# Designing an antibody Fv against a Bacillaceae glyoxalase/fosfomycin resistance/dioxygenase domain-containing protein

Target: MNILKVYTPVFIRNNQLEESIAFYEQLLGERSDLRFSYHEAGMEIATVSSILLVAGPEGSIAPVKEMKLALLVDSLNEWKEELVKKGATILSEPQEVPTGYNMFVRHPDGSLVEYIEWVNEKVAAINLIRDE

Starting Fv, each chain numbered sequentially: VH: DVQLQESGPSLVKPSQTLSLTCSVTGDSRIGGLWSWIRKFPGNRLEYMGFVSRSGKTSYNPSLKSRISITRDTSKNQYYLDLNSVTTEDTATYYCANNYFDYWGQGTLVTVSA VL: DIVLTQSPATLSVTPGNSVSLSCRASQSVFKFLHWYQQKSHESPRLLIKYATTRESGIPSRFSGSGSGTDFTLSINSVETEDFGMYFCQQRLGRLDTFGGGTKLEIK

Co-folded model of the target and the binder:
Amino acid sequence: MNILKVYTPVFIRNNQLEESIAFYEQLLGERSDLRFSYHEAGMEIATVSSILLVAGPEGSIAPVKEMKLALLVDSLNEWKEELVKKGATILSEPQEVPTGYNMFVRHPDGSLVEYIEWVNEKVAAINLIRDE
Amino acid sequence: DVQLQESGPSLVKPSQTLSLTCSVTGDSRIGGLWSWIRKFPGNRLEYMGFVSRSGKTSYNPSLKSRISITRDTSKNQYYLDLNSVTTEDTATYYCANNYFDYWGQGTLVTVSA
Amino acid sequence: DIVLTQSPATLSVTPGNSVSLSCRASQSVFKFLHWYQQKSHESPRLLIKYATTRESGIPSRFSGSGSGTDFTLSINSVETEDFGMYFCQQRLGRLDTFGGGTKLEIK
Repeated sequence: MNILKVYTPVFIRNNQLEESIAFYEQLLGERSDLRFSYHEAGMEIATVSSILLVAGPEGSIAPVKEMKLALLVDSLNEWKEELVKKGATILSEPQEVPTGYNMFVRHPDGSLVEYIEWVNEKVAAINLIRDE
Repeated sequence: DVQLQESGPSLVKPSQTLSLTCSVTGDSRIGGLWSWIRKFPGNRLEYMGFVSRSGKTSYNPSLKSRISITRDTSKNQYYLDLNSVTTEDTATYYCANNYFDYWGQGTLVTVSA
Repeated sequence: DIVLTQSPATLSVTPGNSVSLSCRASQSVFKFLHWYQQKSHESPRLLIKYATTRESGIPSRFSGSGSGTDFTLSINSVETEDFGMYFCQQRLGRLDTFGGGTKLEIK
């Protein structure tokens, strides 16, 4: 049961996404490695190193805007069981997203945190060199 | 202001390794992702690959088995090794920064017996 | 791989006239498309970044347009120093590619 990566979410409007990708690429000296549309949530998503860019209209962003962390993990079901034992609250059950599955968790300190499990086939299908 | 300069041999024999150095001077705060590009006779440009600030590399698939891009951050130097060269690797070789607003002057490498 | 096709391969123009150079991508690159000028015996020079944004110090006669797969570099009232090679480049993700170039020459 492992945390594979820690992301810091950054919430922006759709018209800022390309500029923000460029800014973080230059700031961090890294290339963006994931870019996709999440149509069901009305969002556009990109990653640069540990930055998770979440672009969308205010109505789409508002429900998750207080999120402080996103954690890429190996198994949501195992983490769900462990988190409940440690006093966290599962705010949403594991649900399908373009990269695999996610759930939202309230940590005991009150922080809103996204837990994400990737499905290799889904992540490969949304490679940056492919259309949405 | 950032300056890049390529250095290395101008003549390499077939089957040998082409090794070039990119030396970076000036404002090092611009970033740490550096790329190699080559220009063939006939003006075709080919992106070869990069090394990022964290040391991640990405290579053109057509070169993947023969290319290595490495760095020495203490010297601000970035290295290209291209193994098993043929006459088709004759080109002018450039290094450039992340957004290609800074390029080196280029160095012509001829591969011939 | 994303293929960029530039046309025409050669464009002859009388100074003072305007031209448009085309770059087509084999799949969407959004706005991650950049334009470069290369004159004889010089390194490439960045002109336009992100399809439409002119680099600092580039004359206003240069402009870029397009998104997705179809892109255009326009030179309004070509000057004698503008002759040379022009390349488009996509920088989406982990692998950049360049177009084959357009040679701009005096008519």

All structures and outcomes here are computed, and none was measured by experiment.

## VH S54P/Y99L and VL G93K

VH S54 hydrogen-bonds to target E30, VH Y99 hydrogen-bonds to target A22 and E25, and VL G93 grazes target L128. What happens when all three change?

Predicted affinity falls sharply, and no reliable complex emerges. Losing two hydroxyls may be responsible, but the mutations cannot be separated.

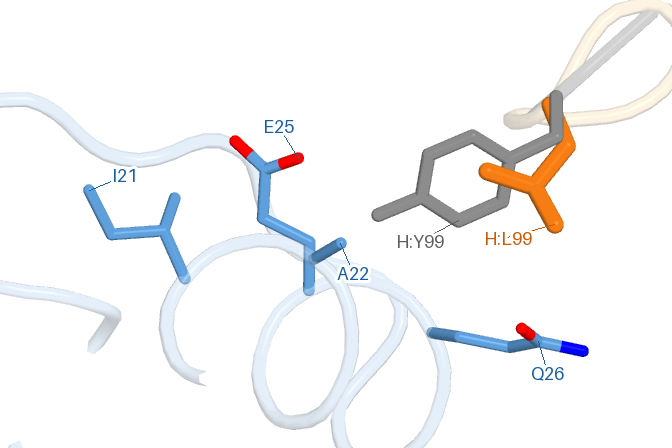
VH Y99L overlaid on the earlier pose near target I21, A22, E25 and Q26, with the old side chain gray, the new orange and target residues blue. Dashes in these pictures mark polar contacts in a single prediction; the text follows the consensus of the predictions, so the two can differ.

## VH S52N/R53H

VH S52 hydrogen-bonds to target E30, while VH R53 holds the backbone of target L28 and G29. Can other polar residues do these jobs?

The design badly underperforms in silico, with no dependable pose. Asparagine is larger than serine and histidine shorter than arginine, so the bonding geometry may no longer fit.

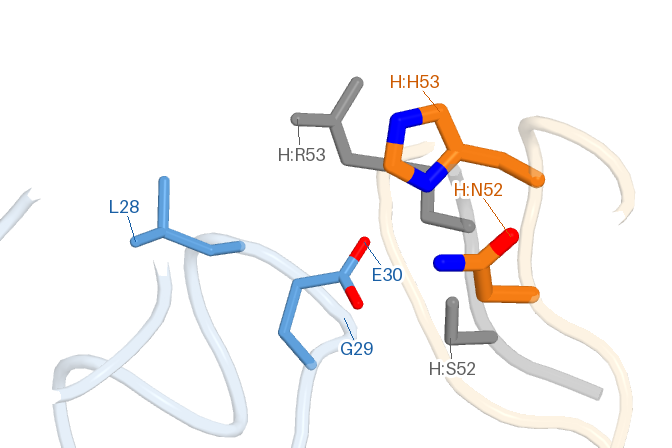
VH S52N/R53H overlaid on the earlier pose near target L28, G29 and E30.

## VH Y99F

Besides forming hydrogen bonds, VH Y99 rests against target A22, E25 and Q26. How much does its hydroxyl matter?

Predicted affinity drops steeply, and the model cannot place the Fv with confidence. Nothing else changes, so the starting interface appears to depend on that group.

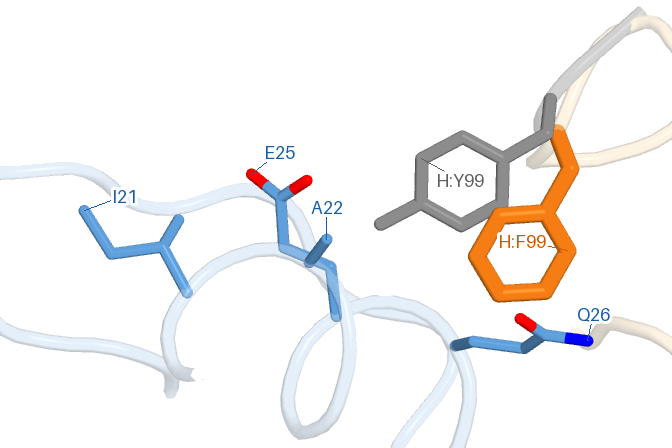
VH Y99F overlaid on the earlier pose near target I21, A22, E25 and Q26.

## VH T57I and VL R94Q

VH T57 makes no lasting contact, and VL R94 only brushes target N127. Do such peripheral positions count?

This design outperforms the start in silico and becomes the current lead. VL Q94 forms a backbone hydrogen bond with target L128 and lies against R130, while VH I57 stays clear. Removing a positive charge near R130 may help, though neither mutation is tested alone.

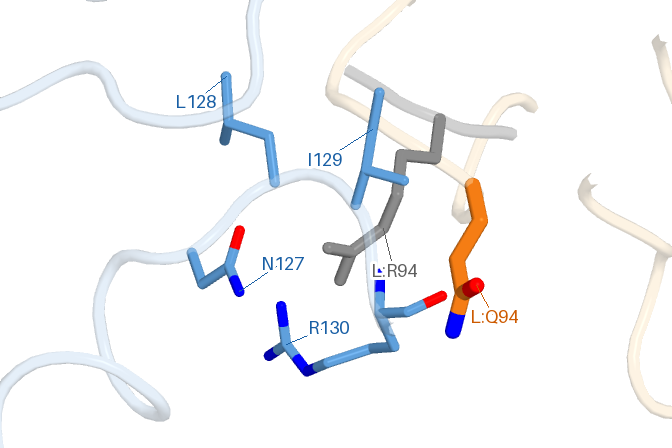
VL R94Q beside target N127, L128, I129 and R130.

## VH F50S/Y99L

VH F50 lies against target R31, and VH Y99 still meets the target's A22–Q26 helix. Can both aromatic rings go?

Predicted affinity falls far below the current lead's, leaving no trustworthy pose. Lost packing around R31, the missing tyrosine hydroxyl or both could explain it.

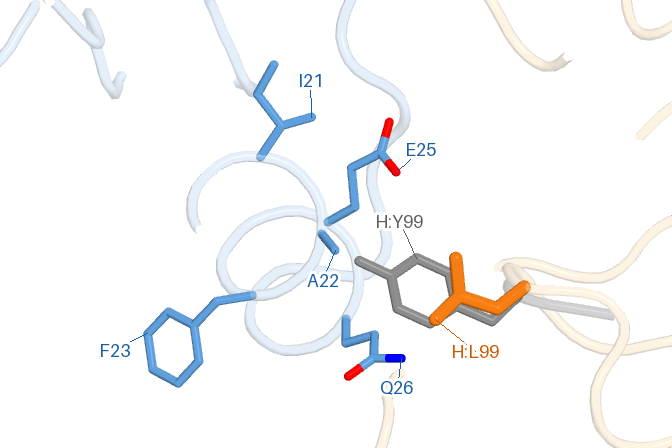
VH Y99L beside target I21, A22, F23, E25 and Q26.

## VL F32Y/D96S

VL F32 touches target E18, I21 and R35, and VL D96 forms a salt bridge with target R31. What does a hydroxyl at each position do?

The design underperforms heavily in silico and yields no convincing complex. Serine cannot balance R31's charge, a plausible cause, although the tyrosine may contribute.

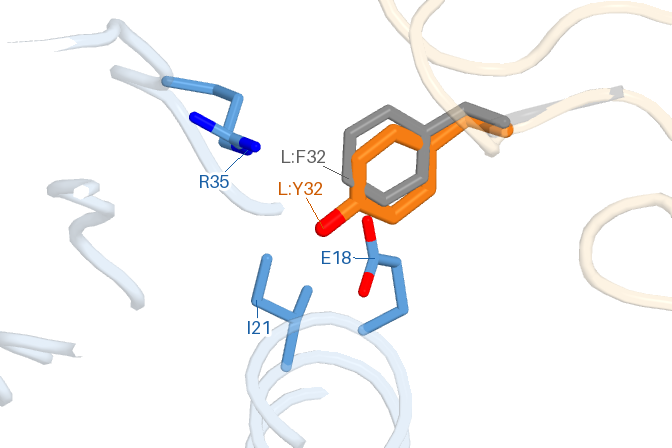
VL F32Y overlaid on the earlier pose near target E18, I21 and R35.

## VL F32R

VL F32 sits between acidic E18, nonpolar I21 and basic R35 on the target. How does a positive charge fare here?

Predicted affinity rises, and this design takes over as the current lead. VL R32 forms salt bridges with target E18 and E25, which apparently outweigh the nearby like charge of target R31 and some lost packing.

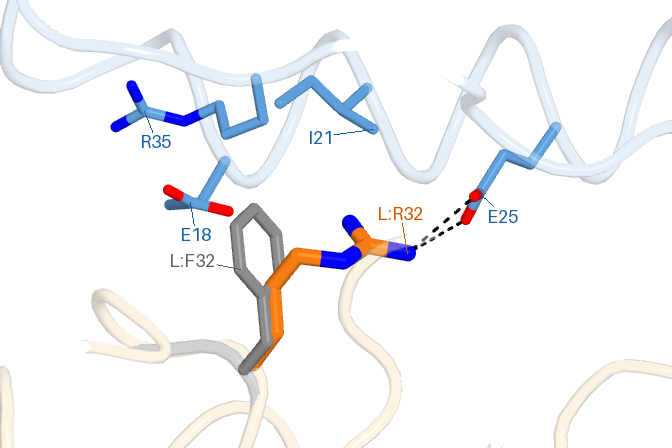
VL F32R beside target E18, I21, E25 and R35.

## VH F50R/S54G/I57T

VH F50 covers target R31, VH S54 bonds to target E30, and VH I57 touches nothing steadily. What follows from changing all three in CDR-H2?

The design underperforms by a wide margin in silico. VH R50 puts positive charge beside R31, and both VH G54 and the unchanged S52 lose their bonds to E30. A new salt bridge from VH K56 to E30 seemingly cannot compensate.

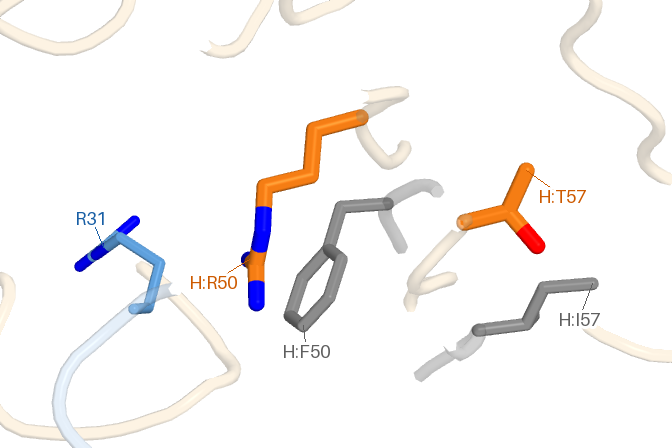
VH F50R/I57T, shown with target R31.

## VH Y99H/D101P and VL G93E

VH Y99 now hydrogen-bonds to target A22, E25 and Q26, VH D101 has no steady partner, and VL G93 bonds to target R31 through its backbone. Which way does this combination go?

Predicted affinity falls. VL E93 adds contacts with target D33, N127 and I129, while VH H99 keeps only its packing against Q26. Glutamate near acidic D33, proline in CDR-H3 or the lost hydrogen bonds could each be costly.

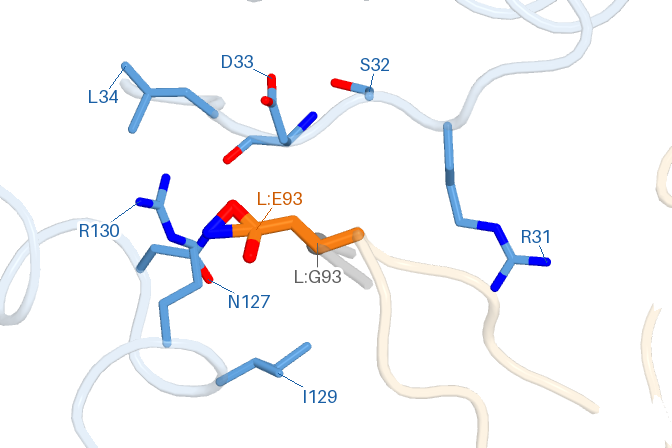
VL G93E beside target R31–L34, N127, I129 and R130.

## VH Y99R and VL G93T/L95I

VH Y99 bonds to the target helix, VL G93 bonds to target R31, and VL L95 has no regular contact. What do these replacements bring?

The design outperforms the current lead in silico and replaces it. VH R99 merely lies against target Q26, VL T93 keeps the backbone bond, and VL I95 touches nothing steadily. These contacts do not explain the gain, but tyrosine is evidently dispensable in this setting.

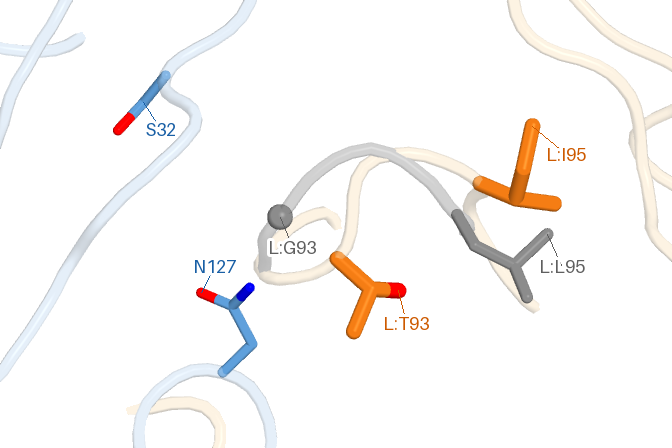
VL G93T/L95I, shown with target S32 and N127.

## VH L33M/S52L

VH L33 spans target G29, E30 and R31, and VH S52 hydrogen-bonds to E30. How does this loop respond to methionine and leucine?

Predicted affinity drops a long way. The pose shifts, VH M33 retains only R31, and VH R53 loses contact with target L28 and G29. VH L52 touches G29 and E30 but cannot hydrogen-bond through its side chain, and its bulk may displace the loop.

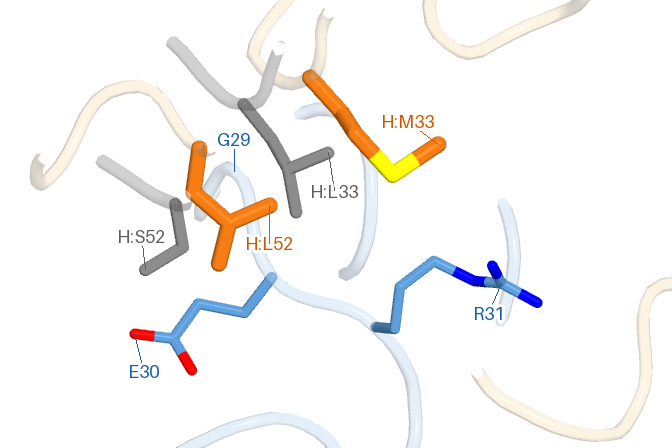
VH L33M/S52L beside target G29, E30 and R31.

## VH R99L and VL L92Y

VH R99 rests on target Q26, and VL L92 on target R35. Does leucine in one place and tyrosine in the other alter the balance?

Predicted affinity holds about level, so the current lead stays. VH L99 still meets Q26, while VL Y92 contacts target L128 instead of R35. VH K64 gains a salt bridge to target D131 as VL R32 loses one to E18, perhaps an even trade.

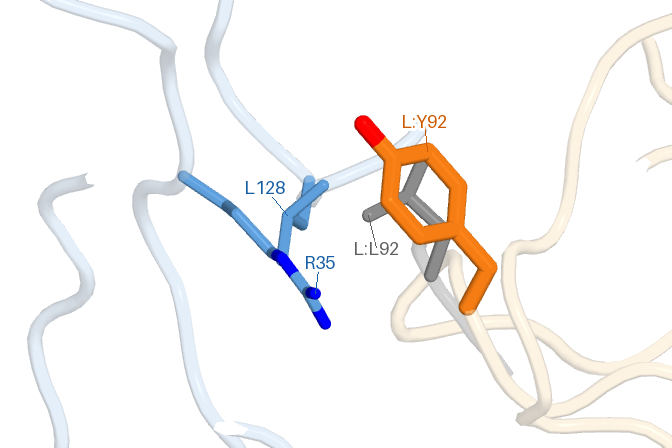
VL L92Y beside target R35 and L128.

## VH R29S and VL R32Y

VH R29 has no stable contact, whereas VL R32 pairs with target E18 and E25. What is the effect of removing both charges?

The design underperforms in silico. VL Y32 packs against target E18, I21 and R35, much as phenylalanine did. The missing salt bridges are the likeliest cause, though the VH mutation may play a part.

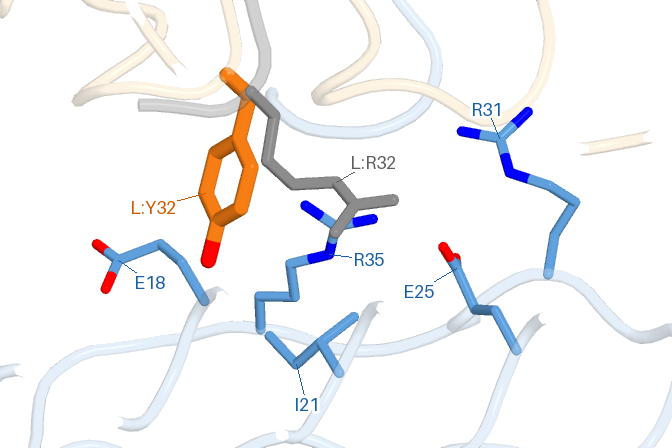
VL R32Y beside target E18, I21, E25, R31 and R35.

## VL Y50F/D96N

VL Y50 touches target A22, and VL D96 pairs with target R31. How do two near look-alikes perform?

Predicted affinity declines. VL F50 extends its packing to target E18 and E19, but VL N96 hardly reaches R31, and VL R91 loses its bond to that residue too. As with D96S, the missing negative charge is suspect, although neither is tested alone.

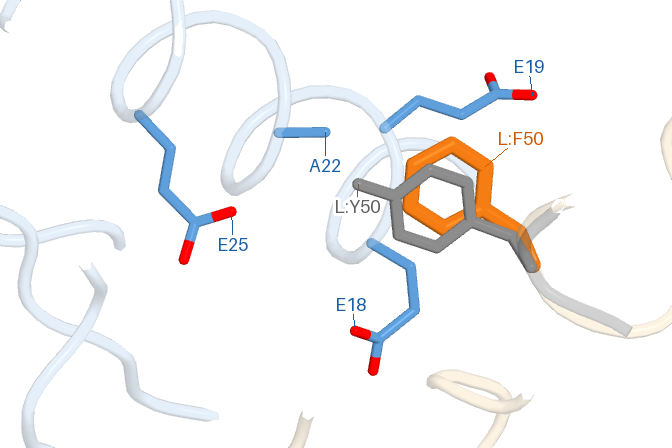
VL Y50F beside target E18, E19, A22 and E25.

## VH R99L

VH R99 lies against target Q26 without forming a salt bridge. What happens when it alone changes?

The design performs about as well as the current lead in silico and is not carried forward. Leucine keeps the same contact, suggesting that the charge contributes little.

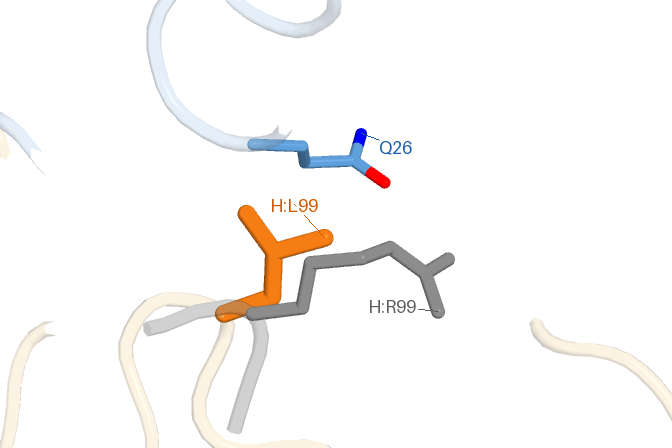
VH R99L beside target Q26.

## VH R99L/F100L and VL L92Y

VH R99 meets target Q26, VL L92 meets target R35, and VH F100 has no steady target contact. Does shrinking VH F100 alongside the other two mutations make a difference?

Predicted affinity is essentially unchanged, and the current lead remains. The pose moves, with VL Y92 again on target L128 and VH P61 reaching R130, apparently for no net benefit.

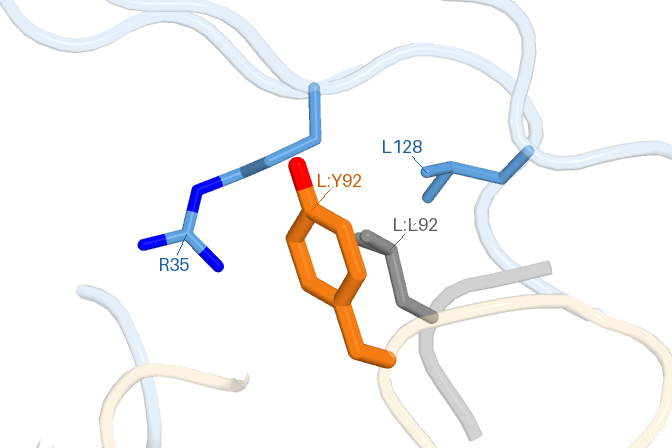
VL L92Y beside target R35 and L128.

## What the predictions favor

The best design carries VH T57I/Y99R and VL F32R/G93T/R94Q/L95I. It far outperforms the start in silico, although its modelled interface is only moderately confident.

Final Fv: VH: DVQLQESGPSLVKPSQTLSLTCSVTGDSRIGGLWSWIRKFPGNRLEYMGFVSRSGKISYNPSLKSRISITRDTSKNQYYLDLNSVTTEDTATYYCANNRFDYWGQGTLVTVSA VL: DIVLTQSPATLSVTPGNSVSLSCRASQSVFKRLHWYQQKSHESPRLLIKYATTRESGIPSRFSGSGSGTDFTLSINSVETEDFGMYFCQQRLTQIDTFGGGTKLEIK

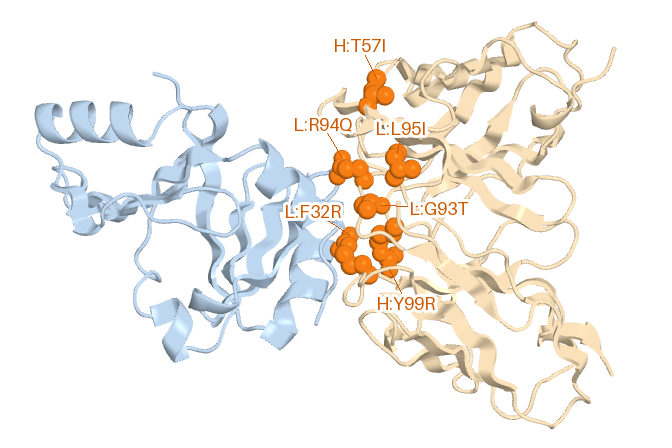
The final complex, with the target pale blue, the Fv pale orange and mutated side chains as orange spheres.

The predictions favor a close grip on the target's L28–R31 stretch. Target E30 suits small hydrogen-bond donors at VH S52 and S54, with VH R53 holding the neighboring backbone. Target R31 suits packing from VH L33 and F50, a negative charge at VL D96, and backbone bonds from CDR-L3.

The clearest single gain is arginine at VL 32, facing target E18 and E25. VH 99 depends on context, needing its tyrosine hydroxyl in the starting design but accepting arginine or leucine against target Q26 in the best one.

The changes to avoid, judging from combined mutations, are enlarging VH S52, removing the VH S54 hydroxyl, replacing VH F50 with serine or arginine, and neutralizing VL R32 or D96.